Client: The target is the SUKH-4 immunity protein from Actinocatenispora thailandica, possibly just one domain of it.

Its sequence: MFLANEGLPEQDLLVEYCDWQNVSSIDIGSNSFLSIGNAGDEILGIDTTTARVVAISRIDADIAYIASSVITFAALLEAFTRRYPFLPDKSGPDGFVHAADEFKSELQRIDASALSEDPGFWNDLLMDISIGDYCE

The starting 71-residue minibinder: MSEEEIEKLKEEEYKEFEKIFKEKKNEEILKELVKLFLKKLQEAKSEGKVNILEAFSDAIIELVKKLKENQ

Predicted complex (target, then binder):
């Protein structure tokens, strides 16, 4: 018996979307972004010039890359959701590392630039997966 | 919807969106796409059937149709 959407937290682990009526614009320097929700404590945004999906720091407005487009972002999230929970395929310390490496390969197939920043959104997630933080 | 069908829809719909966006390049088109996407996600969530790629495909289809009707 599935709970309603409220009982499926996998997508909520990475991002929260705002109400569609509350999509708004923010300007940072000469760049304009659509604010569409939250990625952790940061603003989940879309660069209106490039259509890139980014995380925007609420503290210093630093921009972190997430995806090359909205459709690519949706595909990356779907890949995470399909693989969660990330369980070890063997005993010992390498089991979670292997799960992270399999996900890493899929991320790169979906978006060649997904791992371009280190530290970065996906590289940080991969590190957390590799130490077992997403096994439940 | 199978993963293969989703990939085909992604490819076809993305190409059409990119063509329109390249020609018109304005924030309002992107904003409308994002609003439609979030609306489709919220509707799917209320029905207990959340599929992110399907919601995006539905939003692209509706947006492209709307833009062609306004020509």
């Amino acid at each position: 018996m599935f709970l309603a959407n409220e009982g499926l937290p996998e997508q909520d682990l990475l991002v929260e979307y705002c109400d569609w009526q509350n999509v708004s614009s923010i300007d940072i320097g000469s760049n304009s972004f659509l604010s569409i929700g939250n990625a952790g404590d940061e603003i989940l945004g879309i660069d209106t010039t490039t259509a890139r999906v980014v995380a925007i720091s609420r503290i210093d407005a630093d921009i972190a890359y997430i995806a090359s487009s909205v459709i690519t972002f949706a595909a990356l999230l779907e890949a995470f959701t399909r693989r969660y929970p990330f369980l070890p395929d063997k005993s010992g310390p390498d089991g979670f590392v292997h799960a992270a490496d399999e996900f890493k390969s899929e991320l790169q197939r979906i978006d060649a630039s997904a791992l371009s920043e280190d530290p970065g959104f996906w590289n940080d997630l991969l590190m957390d997966i590799s130490i077992g933080d997403y096994c439940e | 919807m199978s993963e293969e069908e989703i990939e085909k829809l992604k490819e076809e719909e993305y190409k059409e969106f990119e063509k329109i966006f390249k020609e018109k390049k304005n924030e309002e088109i992107l904003k409308e796409l994002v609003k439609l996407f979030l609306k489709k996600l919220q509707e799917a969530k209320s029905e207990g059937k959340v599929n992110i790629l399907e919601a995006f495909s539905d939003a692209i289809i509706e947006l492209v149709k709307k833009l062609k009707e306004n020509q």

Where does the binder sit?

Consultant: Its second helix lies across target Y17, W20, V23, L34, I36 and I46, a hydrophobic patch of loops and strands. Its third meets a target helix around V70, I71, A74 and E78. Every structure and binding effect here comes from computation rather than experiment.

Client: What do the binder edits E to P at position 27 and K to I at position 31 do to affinity?

Consultant: They leave predicted affinity about level, so the starting design remains the current lead. In the second helix, E27 hydrogen-bonds to target S25 and touches T48, while K31 rests on target V23 and L34. The candidate's pose is uncertain, so the tie says little about these contacts.

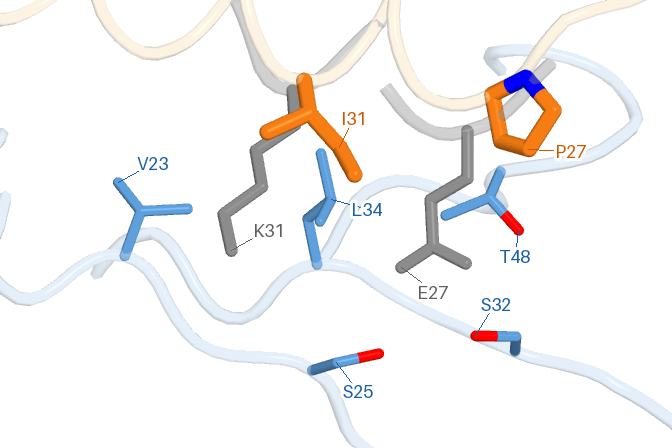
Edits at binder 27 and 31 near target V23, S25, L34 and T48, with old side chains gray, new ones orange and target residues blue. Here and below, any dashes link polar atoms that lie close in one sampled model; the text counts only contacts that most of the models share.

Client: Do E to A at position 27 and L to A at position 38 weaken the interaction?

Consultant: Yes, the predicted interaction weakens. Binder L38 normally nestles against target Y17 and W20, which alanine may be too short to reach. However, no reliable pose emerges, and E27 loses its acidic group too.

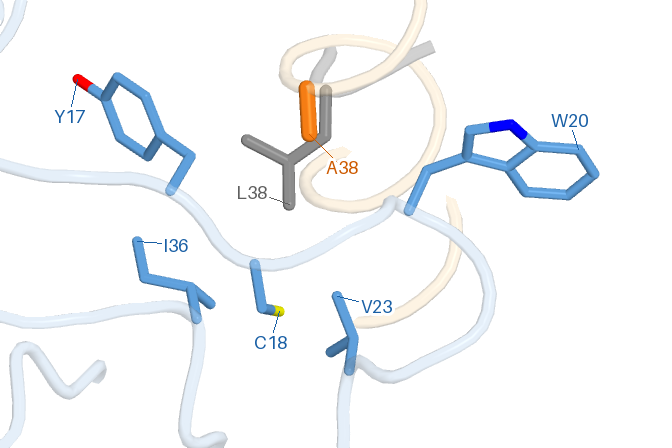
L to A at binder 38, beside target Y17 and W20.

Client: Estimate how binding responds to F to K at position 21, K to L at position 24 and V to A at position 64.

Consultant: It is predicted to improve, and this becomes the current lead. Binder F21, in the first helix, only grazes target T48, and none of the new residues touches the target consistently. The contacts don't explain the gain.

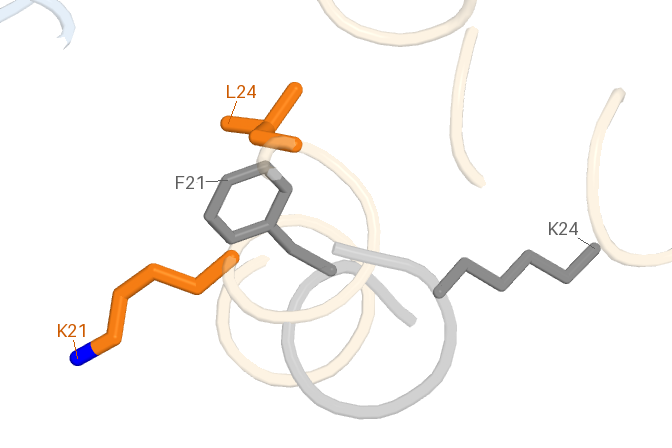
Edits at binder 21 and 24, with the old binder overlaid on the new pose.

Client: Are E to R at position 47 and I to N at position 61 an improvement or a regression?

Consultant: A predicted improvement, and both carry forward. Neither position, in the second and third helices respectively, holds a target contact before or after. Binder F56 gains target A74 while binder F37 loses target V70, suggesting an indirect adjustment of the packing.

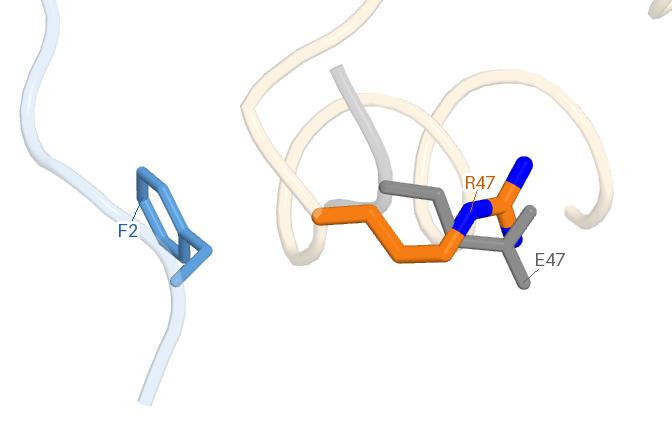
E to R at binder 47, with target F2.

Client: Do E to Q at position 27 and V to D at position 50 make the binder less effective?

Consultant: Yes, much less effective in the prediction. Binder E27 hydrogen-bonds to target T48 in the current lead, whereas glutamine only brushes it. Binder V50, in a loop, leans on target Q11. Aspartate hydrogen-bonds to Q11 and touches L8, but brings negative charge near target E10. Repulsion or the lost T48 bond could be responsible.

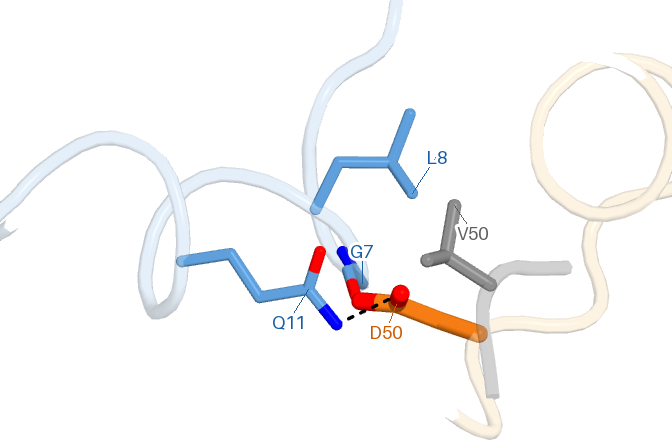
V to D at binder 50, near target L8 and Q11.

Client: What does F to Y at position 17 do to affinity?

Consultant: It raises predicted affinity, giving a new current lead. Both rings sit against target I71 from the first helix, and binder F37 recovers target V70. Tyrosine keeps the aromatic packing and adds a hydroxyl that may suit a partly exposed spot, though no new hydrogen bond to the target appears.

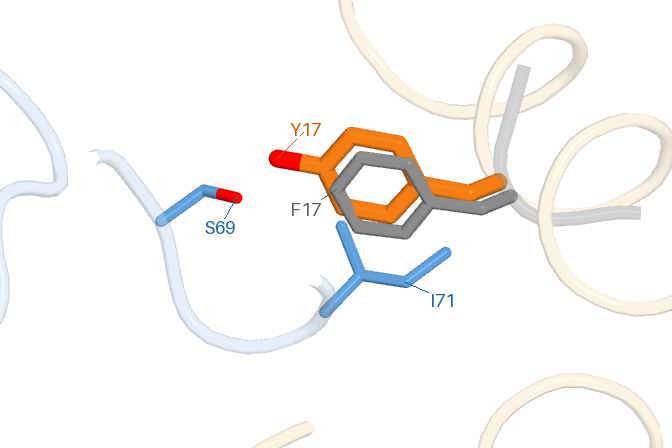
F to Y at binder 17, beside target S69 and I71.

Client: Do E to Q at position 43, L to I at position 67 and Q to N at position 71 loosen the interaction?

Consultant: Yes, the modelled interaction loosens. These positions, in the second helix, third helix and tail, have no lasting target contact in either design. Yet binder V34 loses target V23 and binder F37 loses target V70, so even conservative edits may disturb the interface from a distance.

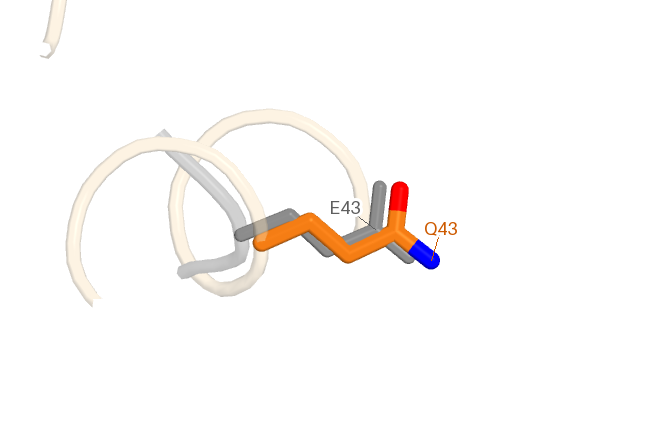
E to Q at binder 43, with no target residue nearby.

Client: What is your estimate for I to R at position 6, V to F at position 34 and L to R at position 53?

Consultant: Predicted binding is severely impaired. Binder I6 lies along target E78 and R82, a contact arginine gives up. Binder V34 fits against target V23, I36 and I46, while phenylalanine trades V23 for V70. Binder L53 covers target A74 and E78, which arginine hardly reaches. Opposite charge near E78 apparently doesn't replace snug packing, though the three effects can't be separated.

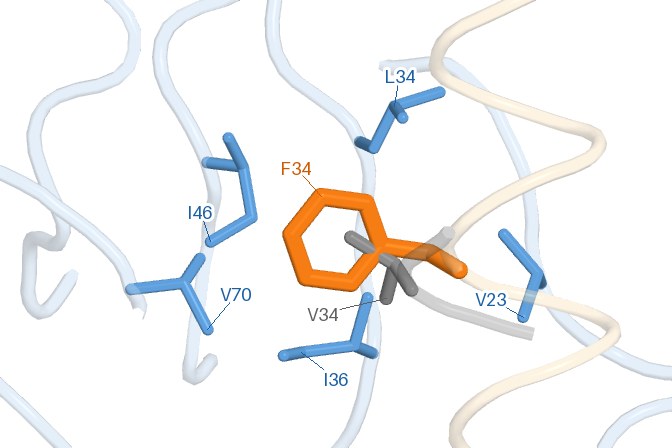
V to F at binder 34, among target V23, I36, I46 and V70.

Client: How do E to F at position 27, K to L at position 35 and Q to H at position 42 compare with the current lead?

Consultant: They are a large predicted regression. Along the second helix, E27 meets target T48, K35 lies on target W20 and V23, and Q42 touches target D19. The candidate has no dependable pose, so which contact suffers is unclear.

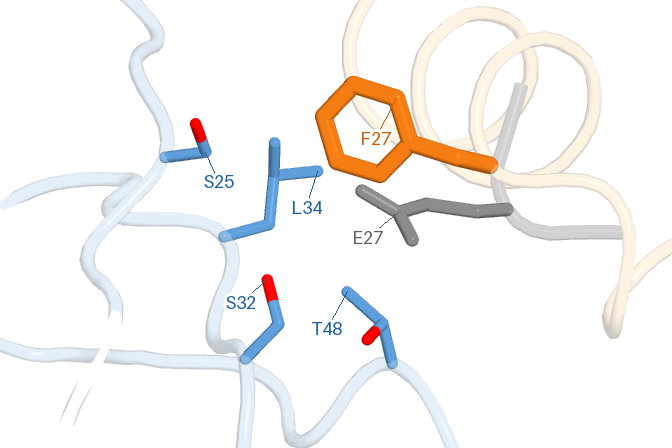
E to F at binder 27, near target S25 and T48.

Client: Is the binder less effective with A to G at position 44 and L to Q at position 63?

Consultant: Yes, it is predicted to be less effective. Neither position engages the target before or after, but target V23 and V70 again slip from binder V34 and F37. Glycine tends to destabilize helices, and glutamine removes a hydrophobic side chain, so the binder's own fold may loosen.

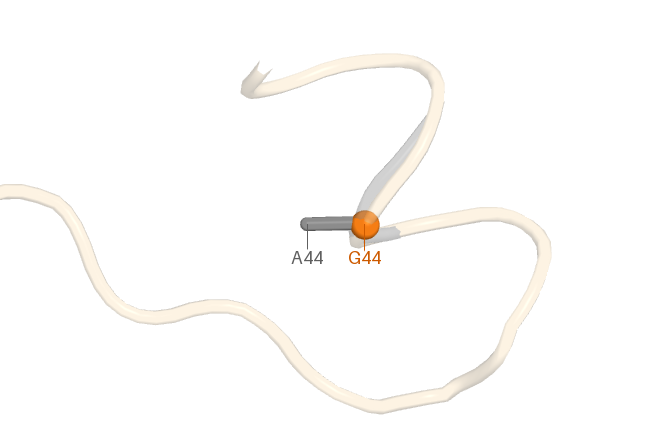
A to G at binder 44, with no target residue nearby.

Client: What happens to affinity with K to I at position 35 and V to K at position 50?

Consultant: Predicted affinity falls. Isoleucine keeps binder K35's contacts with target W20 and V23, and position 50 swaps a faint touch on target Q11 for one on L8. Binder V34 loses target I46 and binder F37 loses target V70, so the cost may lie in neighboring packing.

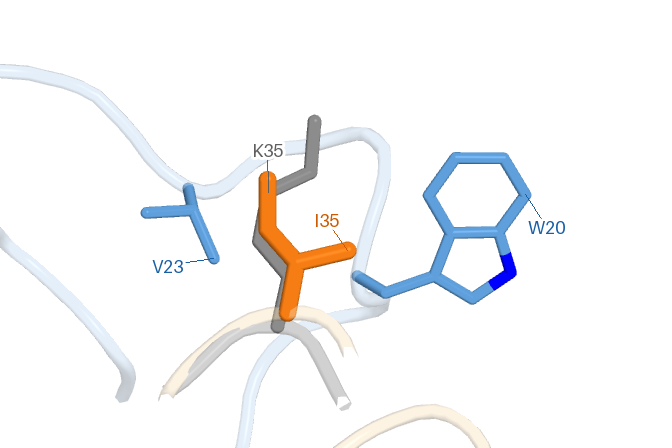
K to I at binder 35, against target W20 and V23.

Client: Does K to Y at position 49 weaken the interaction?

Consultant: No, the predicted interaction is essentially unaffected, and the current lead stays. Neither side chain settles on the target from this loop, which probably explains the tolerance.

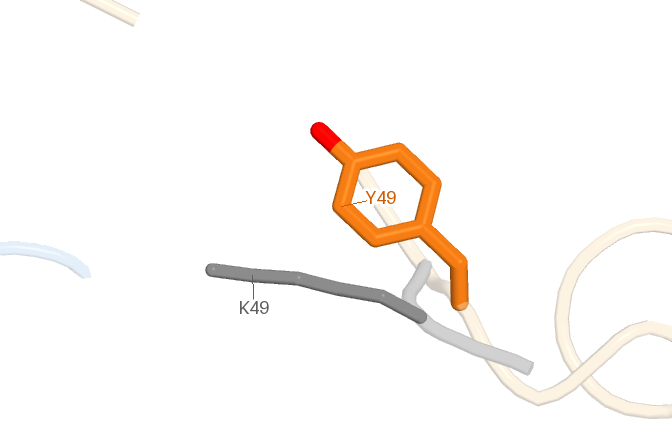
K to Y at binder 49, with no target residue nearby.

Client: Does L to N at position 38 improve, impair or maintain binding?

Consultant: It is predicted to impair binding heavily. Leucine offers target Y17 and W20 a nonpolar surface, while asparagine's amide needs hydrogen-bond partners that ring faces supply poorly. That explanation is an inference, since the new pose is uncertain, but this edit alone accounts for the drop.

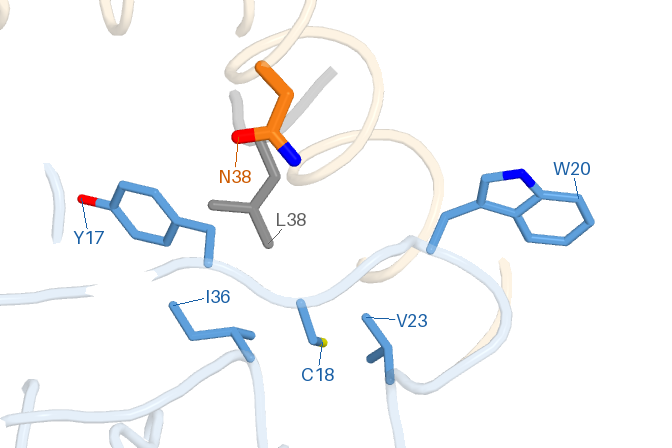
L to N at binder 38, beside target Y17 and W20.

Client: Is L to N at position 53 an improvement or a regression?

Consultant: A steep predicted regression. From the third helix, leucine spans target A74 and E78, while asparagine keeps only E78. Binder F37 also loses target V70. Alanine's small methyl group probably needs a partner with leucine's reach and hydrophobicity.

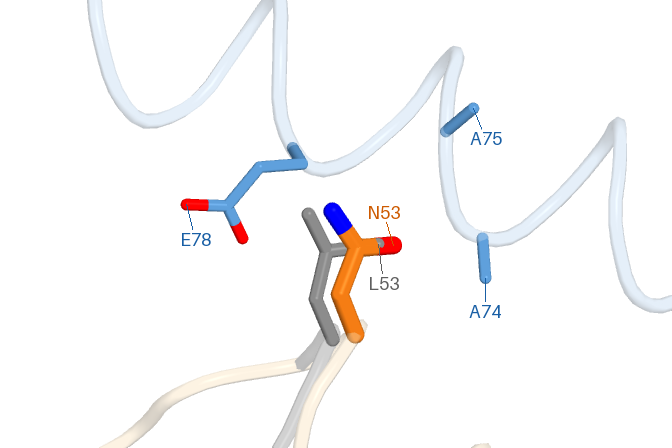
L to N at binder 53, facing target A74, A75 and E78.

Client: Do E to V at position 3 and L to E at position 38 make the binder less effective?

Consultant: Yes, far less effective by prediction, with no trustworthy pose. Binder E3 only skims target R82, whereas L38 presses on target Y17 and W20. Placing a charge in that aromatic patch is the likelier culprit, in keeping with the asparagine result.

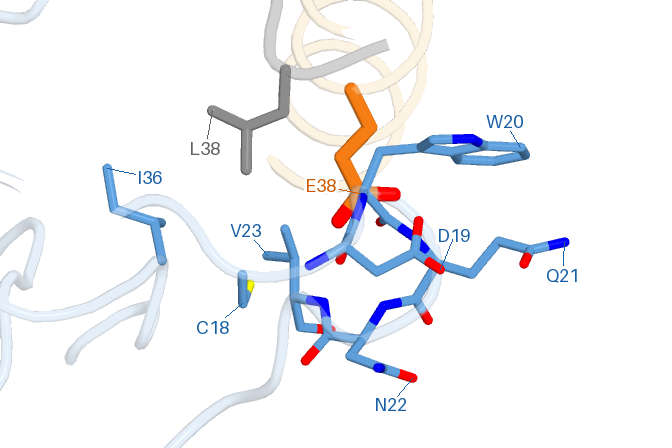
L to E at binder 38, overlaid on the earlier pose near target D19, W20 and V23.

Client: What do V to F at position 34 and V to S at position 50 do to affinity?

Consultant: They sharply reduce predicted affinity. Serine, like valine, just grazes target Q11. Phenylalanine keeps target I36 and I46 and adds L34 and V70, but loses V23. The binder shifts, and its Y17, L53 and F56 lose target I71, E78 and A74 respectively. The ring may be too bulky, prying other contacts apart.

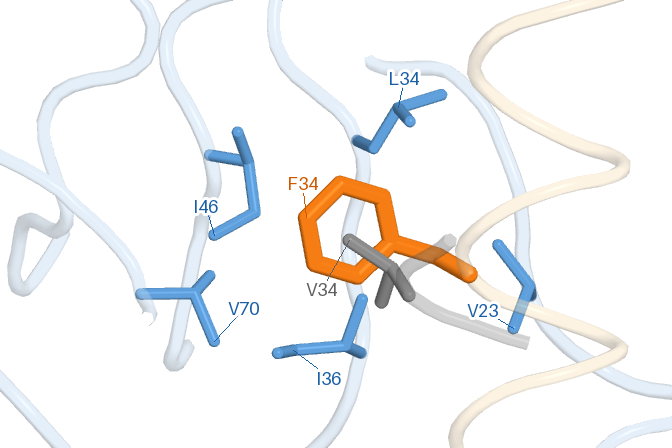
V to F at binder 34, among target V23, L34, I36, I46 and V70.

Client: Do L to H at position 36, V to L at position 50 and I to V at position 52 weaken the interaction?

Consultant: Yes, the computed interaction is much weaker. Binder 36 stays off the target, L50 rests more fully on target Q11 and adds L8, and V52 retains isoleucine's partners, target A74 and L77. Those contacts leave the loss unexplained.

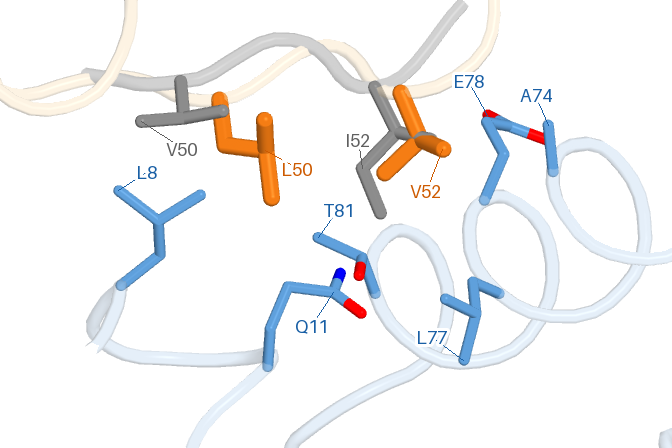
Edits at binder 50 and 52, near target L8, Q11, A74 and L77.

Client: Estimate the effect of V to I at position 34 and L to V at position 53.

Consultant: Predicted binding is greatly impaired. Isoleucine exchanges target V23 for V70, as phenylalanine does, and the shorter valine at 53 loses target A74, as asparagine does. Both edits stay hydrophobic, so shape appears to matter too.

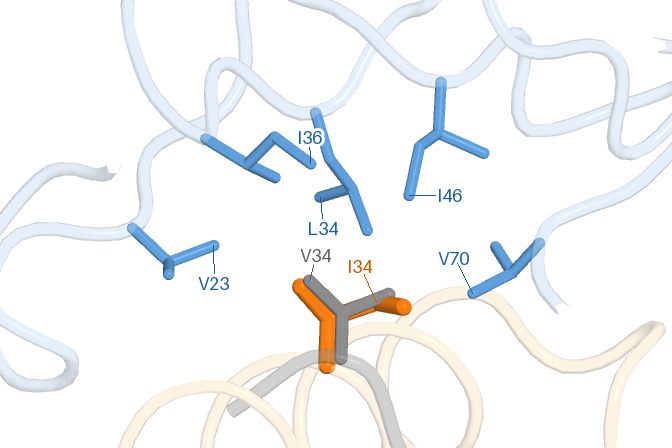
V to I at binder 34, among target V23, I36, I46 and V70.

Client: Which design comes out best overall?

Consultant: The candidate that introduces Y17, with predicted binding far better than the start and a confidently modelled interface. It also carries K21, L24, R47, N61 and A64.

Its sequence: MSEEEIEKLKEEEYKEYEKIKKELKNEEILKELVKLFLKKLQEAKSRGKVNILEAFSDAINELAKKLKENQ

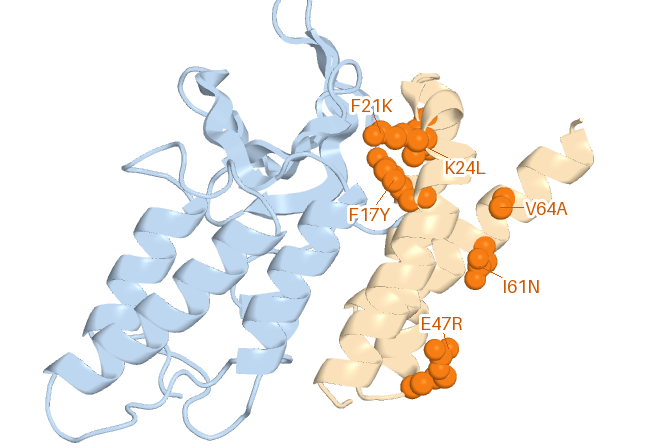
The final complex, with the target pale blue, the binder pale orange and changed side chains as orange spheres.

Client: So what does this target want from a binder?

Consultant: The predictions favor well-fitted hydrophobic side chains, most clearly leucine at binder 38 against target Y17 and W20, and leucine at 53 over target A74 and E78. They prefer tyrosine to phenylalanine at 17, beside target I71. Compact valine at 34 seems to suit target V23, I36 and I46, though it never changes alone.

Binder F37, I52 and F56 cover the target helix from V70 to L77. Binder K10 and K45 form salt bridges with target E78 and D12, although no candidate tests them.

The predictions argue against polar or shorter residues at 38 and 53 and, more tentatively, extra bulk at 34 or negative charge at 50. Positions away from the target also deserve care, since edits there move predicted binding in both directions.